# Reading a minibinder interface, side chain by side chain

The target is glutamyl-tRNA amidotransferase from Planctomycetota.

Target sequence: MKERITKELKDAMRSRDKRRVSVLRMLLADIINVEKSGKDFKPIDVVRGYAKKLKKTIEEYERLQIQAEIDSCNEELKIVEEFLPKQMSDEELAKVVAELLESEKPGDIGSAMKIVMGKYKDVADGRKVQALVKEMFSKGIA

Starting binder: SKESKEEKRKRIERPAREIFAWGAKEFNFRLKAHLEAIRKAGGELLAEAKKALRLYLSRFLKSFLLFVAGLIEDAAQ

Modelled complex:
């Protein structure tokens, strides 16, 4: 992860992709800071945490209606997501959630969330999963 | 072969000027958006808008300083 980000940062500097340089610098700095803490860590978890914070920041700017920041942060998020596993499409997620609920037959939404997120936390948006689980429970236990 | 001191200086100075110019333009554009949000905000939204401005300033400074440090490191090679 760190080596890939470093290589792509050098390439972005050569191509003068200013936004990409800024984002990759920030990711690399966060990885280095966690390294210096001396704790065991996975670099992908640092990148995932950065993306989660960025999504929260977008939500806050949406409430404040600051469109310039919404646009800027969404462009940054696209770059960050290049380093994460591809997320399931809405169709793929609905299928997988339905299959898990049918096979595991959890008794409540909380148990369902644990099962789905325990298996798919890396490739599924927790908010989308929660919406799907709630919808499926409102239609009856599958 | 080996890059002269003049060529090395130009290799660093040109990208730095371009990024500084872009950074100043981006900073001003987004700063104006935050200041407008503060001007329009009232009550609880004013506190949120001020926090958002502080977050922006902190993130911008961190990003710019890290970029400058990277240019210096490349120049030292």
């Amino acid at each position: 992860m760190k080596e890939r980000i470093t290589k792509e940062l050098k390439d972005a500097m050569r191509s003068r992709d200013k936004r990409r340089v800024s984002v990759l610098r920030m990711l690399l700095a966060d990885i280095i800071n966690v390294e210096k803490s001396g704790k065991d860590f996975k670099p992908i978890d640092v990148v995932r945490g950065y993306a989660k914070k960025l999504k929260k920041t977008i939500e806050e700017y949406e409430r404040l209606q600051i469109q310039a920041e919404i646009d800027s942060c969404n462009e940054e998020l696209k770059i960050v997501e290049e380093f994460l596993p591809k997320q399931m499409s809405d169709e793929e997620l609905a299928k997988v959630v339905a299959e898990l609920l049918e096979s595991e037959k959890p008794g409540d939404i909380g148990s369902a969330m644990k099962i789905v997120m325990g298996k798919y936390k890396d490739v599924a948006d927790g908010r989308k999963v929660q919406a799907l689980v709630k919808e499926m429970f409102s239609k009856g236990i599958a | 072969s080996k890059e002269s001191k003049e060529e090395k200086r130009k290799r660093i100075e040109r990208p730095a000027r371009e990024i500084f110019a872009w950074g100043a333009k981006e900073f001003n554009f987004r700063l104006k958006a935050h200041l407008e949000a503060i001007r329009k905000a009232g009550g609880e939204l004013l506190a949120e808008a001020k926090k958002a401005l502080r977050l922006y300033l902190s993130r911008f400074l961190k990003s710019f300083l890290l970029f400058v440090a990277g240019l210096i490191e490349d120049a030292a090679q």

All structures and changes in binding described here are computed predictions, not measurements.

## Around the target's Thr57 to Glu69 stretch

Q: What does substituting Ala33 to Phe, in the binder's first helix, do?

A: It is predicted to destabilize the complex. Ala33 only grazes target Ile66 and Ala68, and with Phe the binder cannot be placed reliably. There may be too little room for a ring.

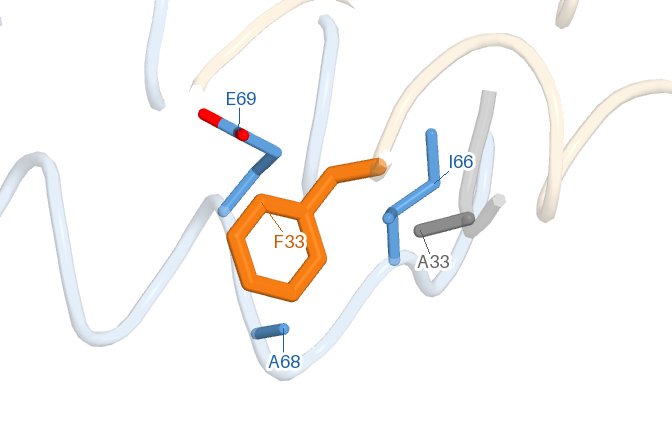
Ala33 to Phe near target Ile66, Ala68 and Glu69, with the old side chain gray, the new one orange and target residues blue. Each close-up shows one of several predicted models, with close polar atoms joined by dashes; only those that persist from model to model count as bonds in the text.

Q: How does Leu55 to Pro fare in the binder's second helix?

A: Predicted affinity decreases. Leu55 lightly touches target Thr57, while the Pro candidate has no dependable docked structure. Proline lacks a backbone hydrogen-bond donor, so it probably disrupts the helix.

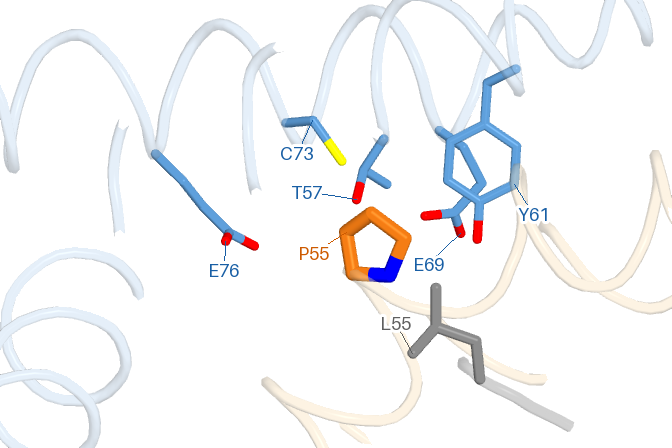
Leu55 to Pro, overlaid on the earlier pose, near target Thr57, Tyr61 and Glu76.

Q: What about Leu45 to Gln, earlier in that helix?

A: This is predicted to diminish binding. Leu45 just brushes target Leu64, yet Gln leaves the binding mode uncertain. A hydrophobic side chain here may support the binder's own fold.

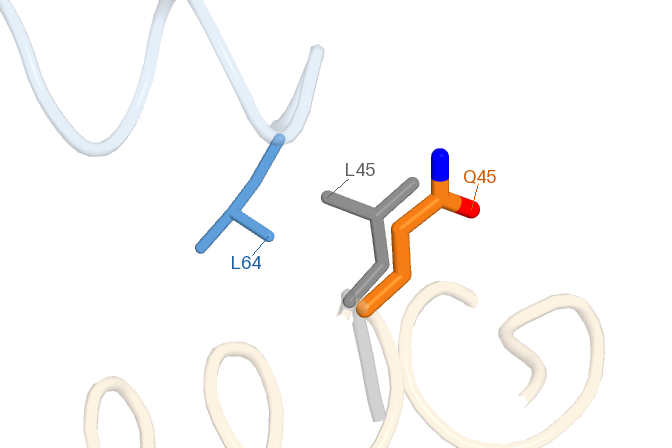
Leu45 to Gln, overlaid on the earlier pose, beside target Leu64.

Q: What follows from His34 to Ile in the binder's first helix?

A: Predicted affinity is lower, so the starting design remains the current lead. His34 hydrogen-bonds to target Tyr61 and rests against both it and Glu69. Ile offers neither a flat ring nor polar atoms, which may explain why no convincing complex emerges.

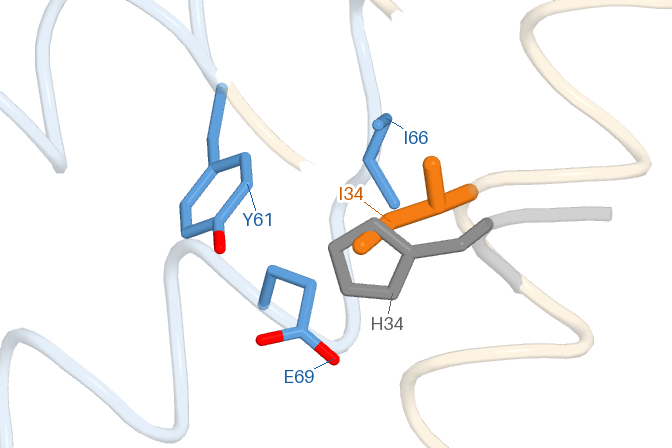
His34 to Ile with target Tyr61, Ile66 and Glu69.

Q: How does Tyr56 to Phe, in the binder's second helix, compare?

A: Predicted affinity increases greatly, and this candidate becomes the current lead. Either ring only skims target Tyr61 and Glu69. Elsewhere, binder Pro15 gains packing against target Arg16, while binder Ser63 loses it against target Met26. These shifts hardly explain so large an effect. Perhaps the tyrosine hydroxyl is costly to bury.

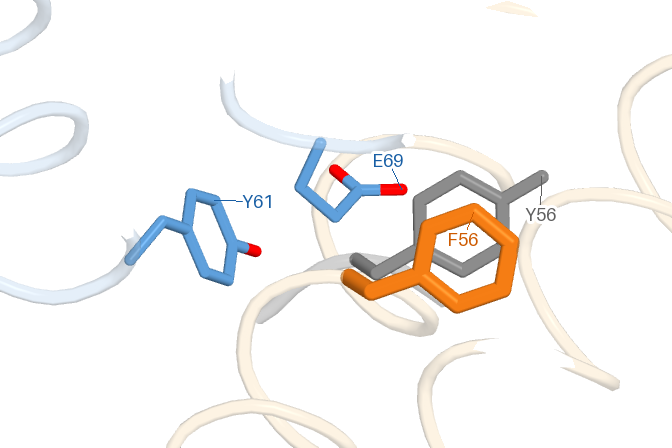
Tyr56 to Phe beside target Tyr61 and Glu69.

## Across the target's helices and the Arg16 loop

Q: What happens with Leu66 to Tyr, further along the binder's second helix?

A: Predicted affinity is about the same, and Leu stays. Tyr preserves the packing against target Met26 and Ala29 and adds a hydrogen bond to target Asn33. Binder Ser63 and Phe67 also gain packing against target Met26 and Arg25, respectively. Extra contacts need not pay off, possibly because polar groups give up water to make them.

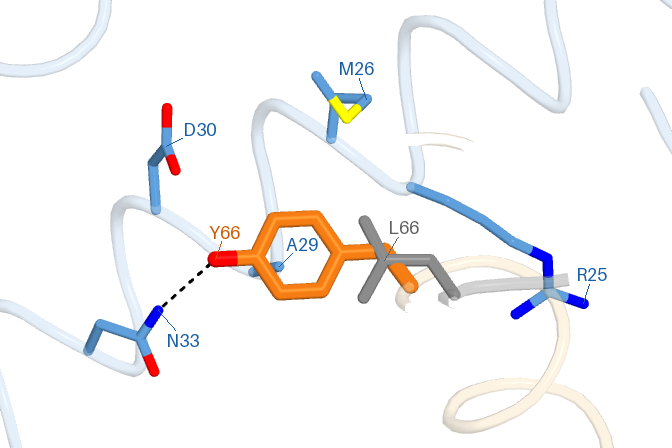
Leu66 to Tyr among target Met26, Ala29 and Asn33.

Q: And Trp22 to Glu, in the binder's first helix?

A: The substitution is predicted to destabilize the complex. Trp22 lies against target Lys18 and Arg19, whereas Glu scarcely reaches Lys18. Binder Arg30 also loses its packing against target Ser72, among other shifts. An acid looks a natural partner for these basic residues, but their long side chains appear to prefer a broad ring here.

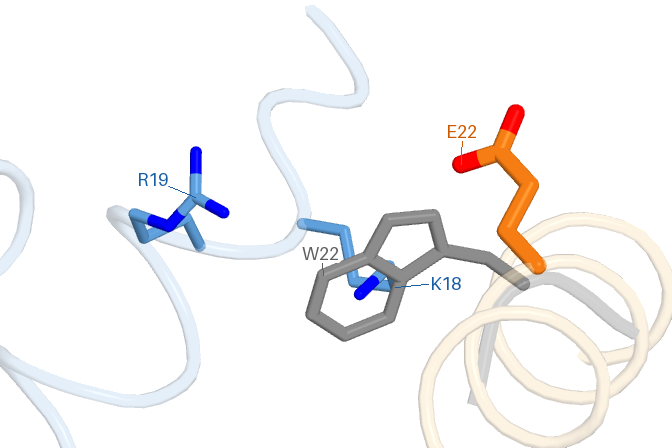
Trp22 to Glu beside target Lys18 and Arg19.

Q: What is the effect of Glu48 to Asp in the binder's second helix?

A: Predicted binding is essentially unchanged, and the current lead keeps Glu. Both acids form a salt bridge with target Arg63, suggesting that this pairing tolerates a shorter reach.

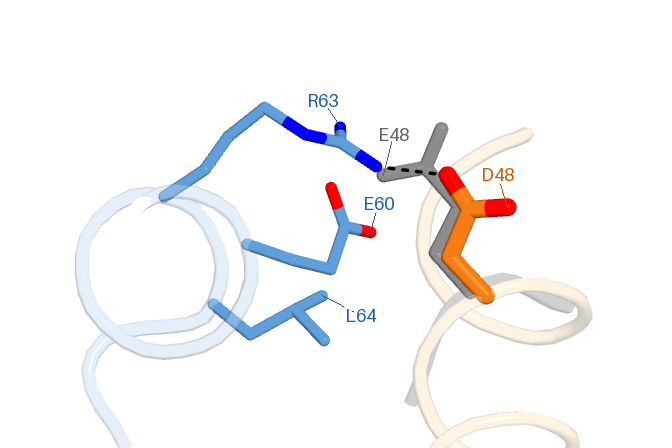
Glu48 to Asp near target Glu60, Arg63 and Leu64.

Q: Back in the binder's first helix, how does His34 to Lys do?

A: Predicted affinity decreases sharply. In the current lead, His34 sits against target Tyr61 and Glu69. Lys could in principle pair with that glutamate, but it yields no trustworthy arrangement. Together with the Ile result, this suggests that histidine's compact ring fits in a way that hydrophobicity or charge alone cannot replace.

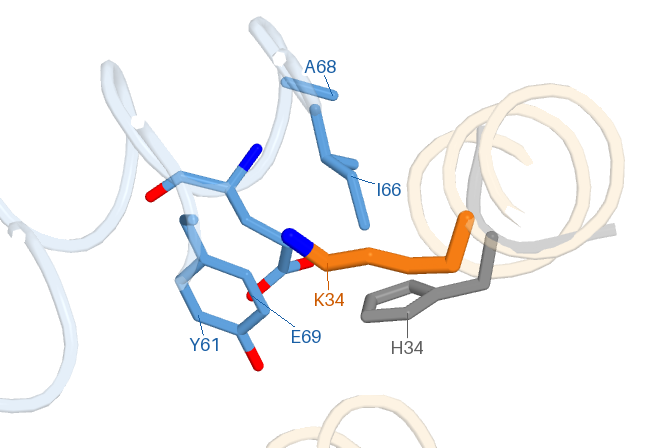
His34 to Lys, overlaid on the earlier pose, near target Tyr61 and Glu69.

Q: What does Glu18 to Asn, in the same helix, change?

A: It is predicted to diminish binding. Glu18 forms a salt bridge with target Arg16, while neutral Asn makes only glancing contact with target Lys18. Losing a negative charge beside this basic patch is the likely cost.

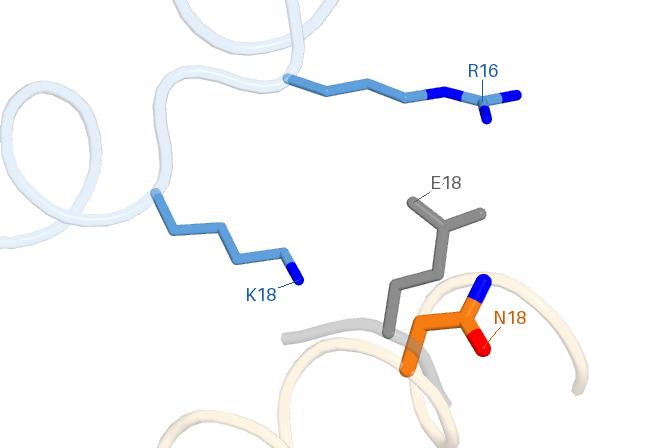
Glu18 to Asn with target Arg16 and Lys18.

Q: How does Phe56 to Leu fare in the binder's second helix?

A: Predicted affinity is far lower. Phe56 has only faint contact with target Tyr61 and Glu69, yet with Leu the binder's placement becomes unreliable. Considering Tyr, Phe and Leu together, the position seems to suit an aromatic ring without a hydroxyl, perhaps for packing within the binder.

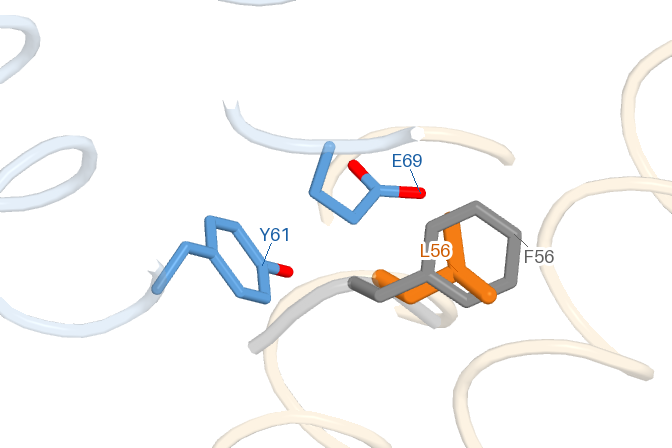
Phe56 to Leu beside target Tyr61 and Glu69.

Q: What about Ile19 to Gly in the binder's first helix?

A: It is predicted to boost binding, and Gly19 joins Phe56 in the current lead. Ile19 presses against target Lys18, which Gly hardly touches. Binder Glu18 now forms a salt bridge with that lysine, so removing bulk may let the charges meet. Among other shifts, binder Leu66 gains packing against target Arg25, and binder Pro15 loses it against target Arg16.

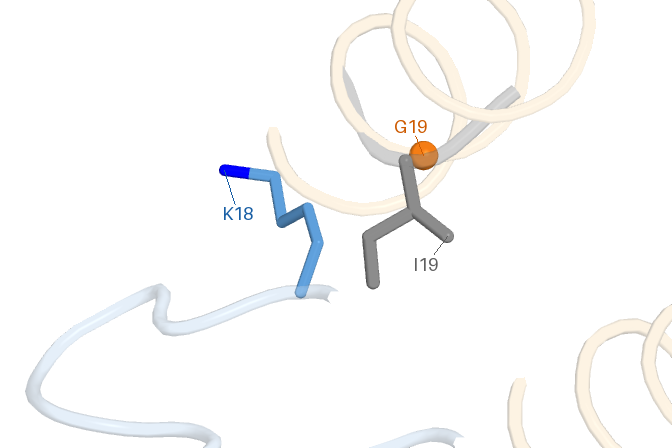
Ile19 to Gly next to target Lys18.

## Around target Ser22, Arg25 and Glu69

Q: What does Gly70 to Tyr do, late in the binder's second helix?

A: It is predicted to destabilize the complex severely. Gly70 only grazes target Arg25, while Tyr packs against both Arg25 and target Leu9. The added contacts do not explain the loss, though fitting in a ring might strain the surrounding interface.

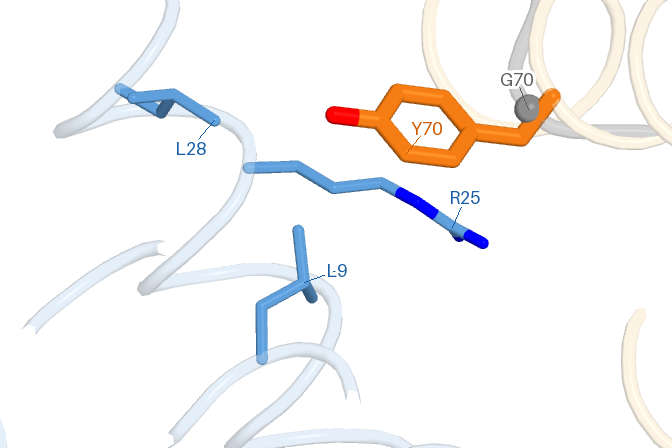
Gly70 to Tyr among target Leu9, Arg25 and Leu28.

Q: How does Arg30 to Tyr, in the binder's first helix, compare?

A: Predicted affinity decreases. Arg30 lies against target Glu69 and Ser72, with a salt bridge to the former and a hydrogen bond to the latter, despite the nearby positive charge of target Arg19. Tyr hydrogen-bonds to Arg19 and packs against target Ala68, Glu69 and Ser72, but this apparently cannot replace arginine's polar links. The bridge from binder Glu18 to target Lys18 also disappears.

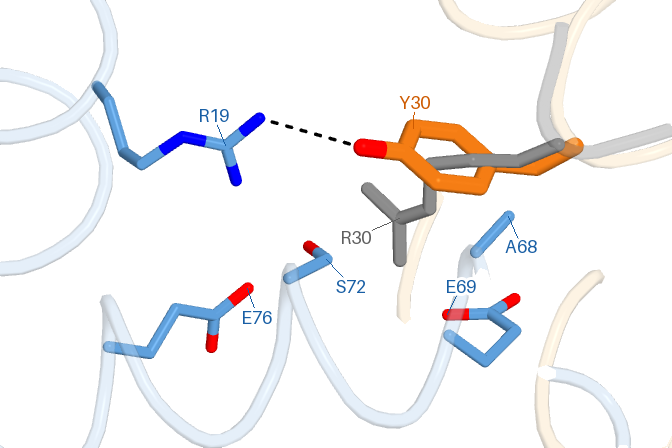
Arg30 to Tyr with target Arg19, Ala68, Glu69 and Ser72.

Q: And Arg30 to Ser at the same position?

A: Predicted affinity is lower than the current lead's. Ser makes just a hydrogen bond to target Glu69. Binder Arg59 also loses its salt bridge to target Glu76, and binder Ala52 its packing against target Tyr61. Both replacements give up the charge pairing with Glu69, a plausible shared cause.

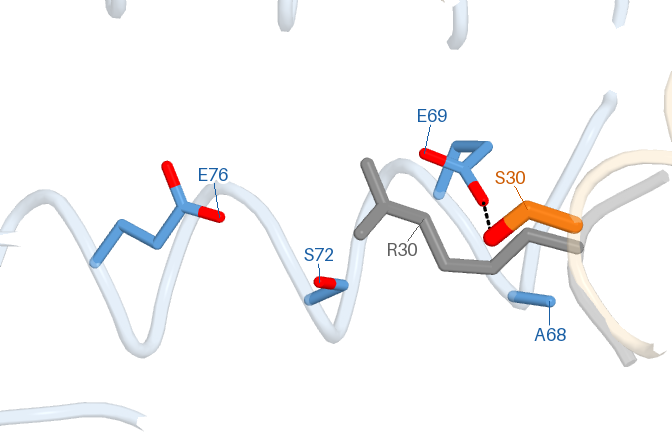
Arg30 to Ser near target Glu69, Ser72 and Glu76.

Q: What follows from Gly23 to Tyr, also in the binder's first helix?

A: This substitution is predicted to stabilize the complex and is carried into the current lead. Gly23 has no consistent target contact, and Tyr merely brushes target Ser22, so the contacts explain little. Replacing flexible glycine may steady the helix, or the ring may fill space within the binder.

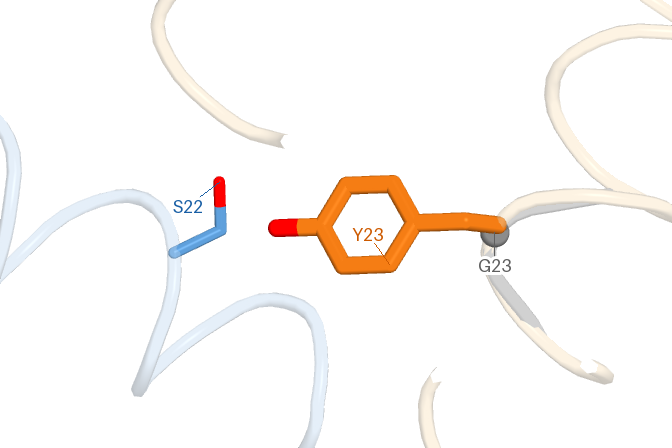
Gly23 to Tyr beside target Ser22.

Q: What happens with Phe67 to Lys in the binder's second helix?

A: Predicted affinity decreases, and Phe stays. Phe67 lightly touches target Arg25, whereas Lys puts a positive charge close to that arginine. Repulsion is a likely contributor.

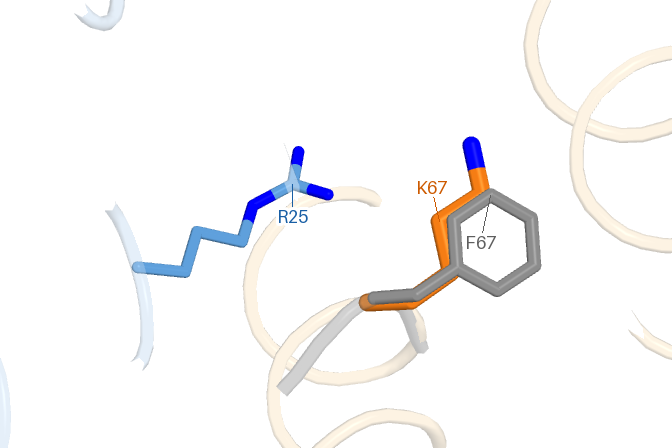
Phe67 to Lys next to target Arg25.

## The interface as a whole

The best design combines Tyr56 to Phe, Ile19 to Gly and Gly23 to Tyr, and its predicted affinity is far higher than the starting binder's.

Final binder: SKESKEEKRKRIERPAREGFAWYAKEFNFRLKAHLEAIRKAGGELLAEAKKALRLFLSRFLKSFLLFVAGLIEDAAQ

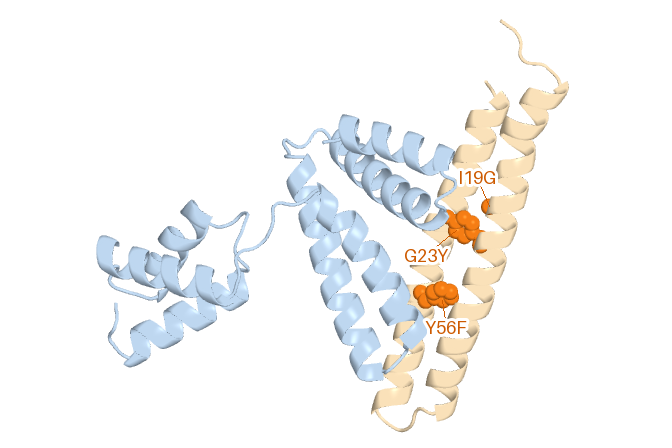
The final complex, with the target pale blue, the binder pale orange and side chains that differ from the start as orange spheres.

On the binder's first helix, the predictions favor an acid at position 18 for target Arg16 and Lys18, and a broad ring at 22 against target Lys18 and Arg19. They also favor Arg30 for target Glu69 and Ser72, and His34 against target Tyr61. On the second helix, either Glu or Asp at 48 serves target Arg63, and either Leu or Tyr at 66 covers target Met26 and Ala29. The modelled interface also has salt bridges from binder Glu26, Arg59 and Lys62 to target Arg19, Glu76 and Asp30, respectively, though no candidate alters those positions.

Binder positions with little target contact matter too: the predictions prefer Phe at 56, Gly at 19 and Tyr at 23. They argue against large rings at 33 and 70, proline at 55, Gln in place of Leu45, and a positive charge at 67 beside target Arg25.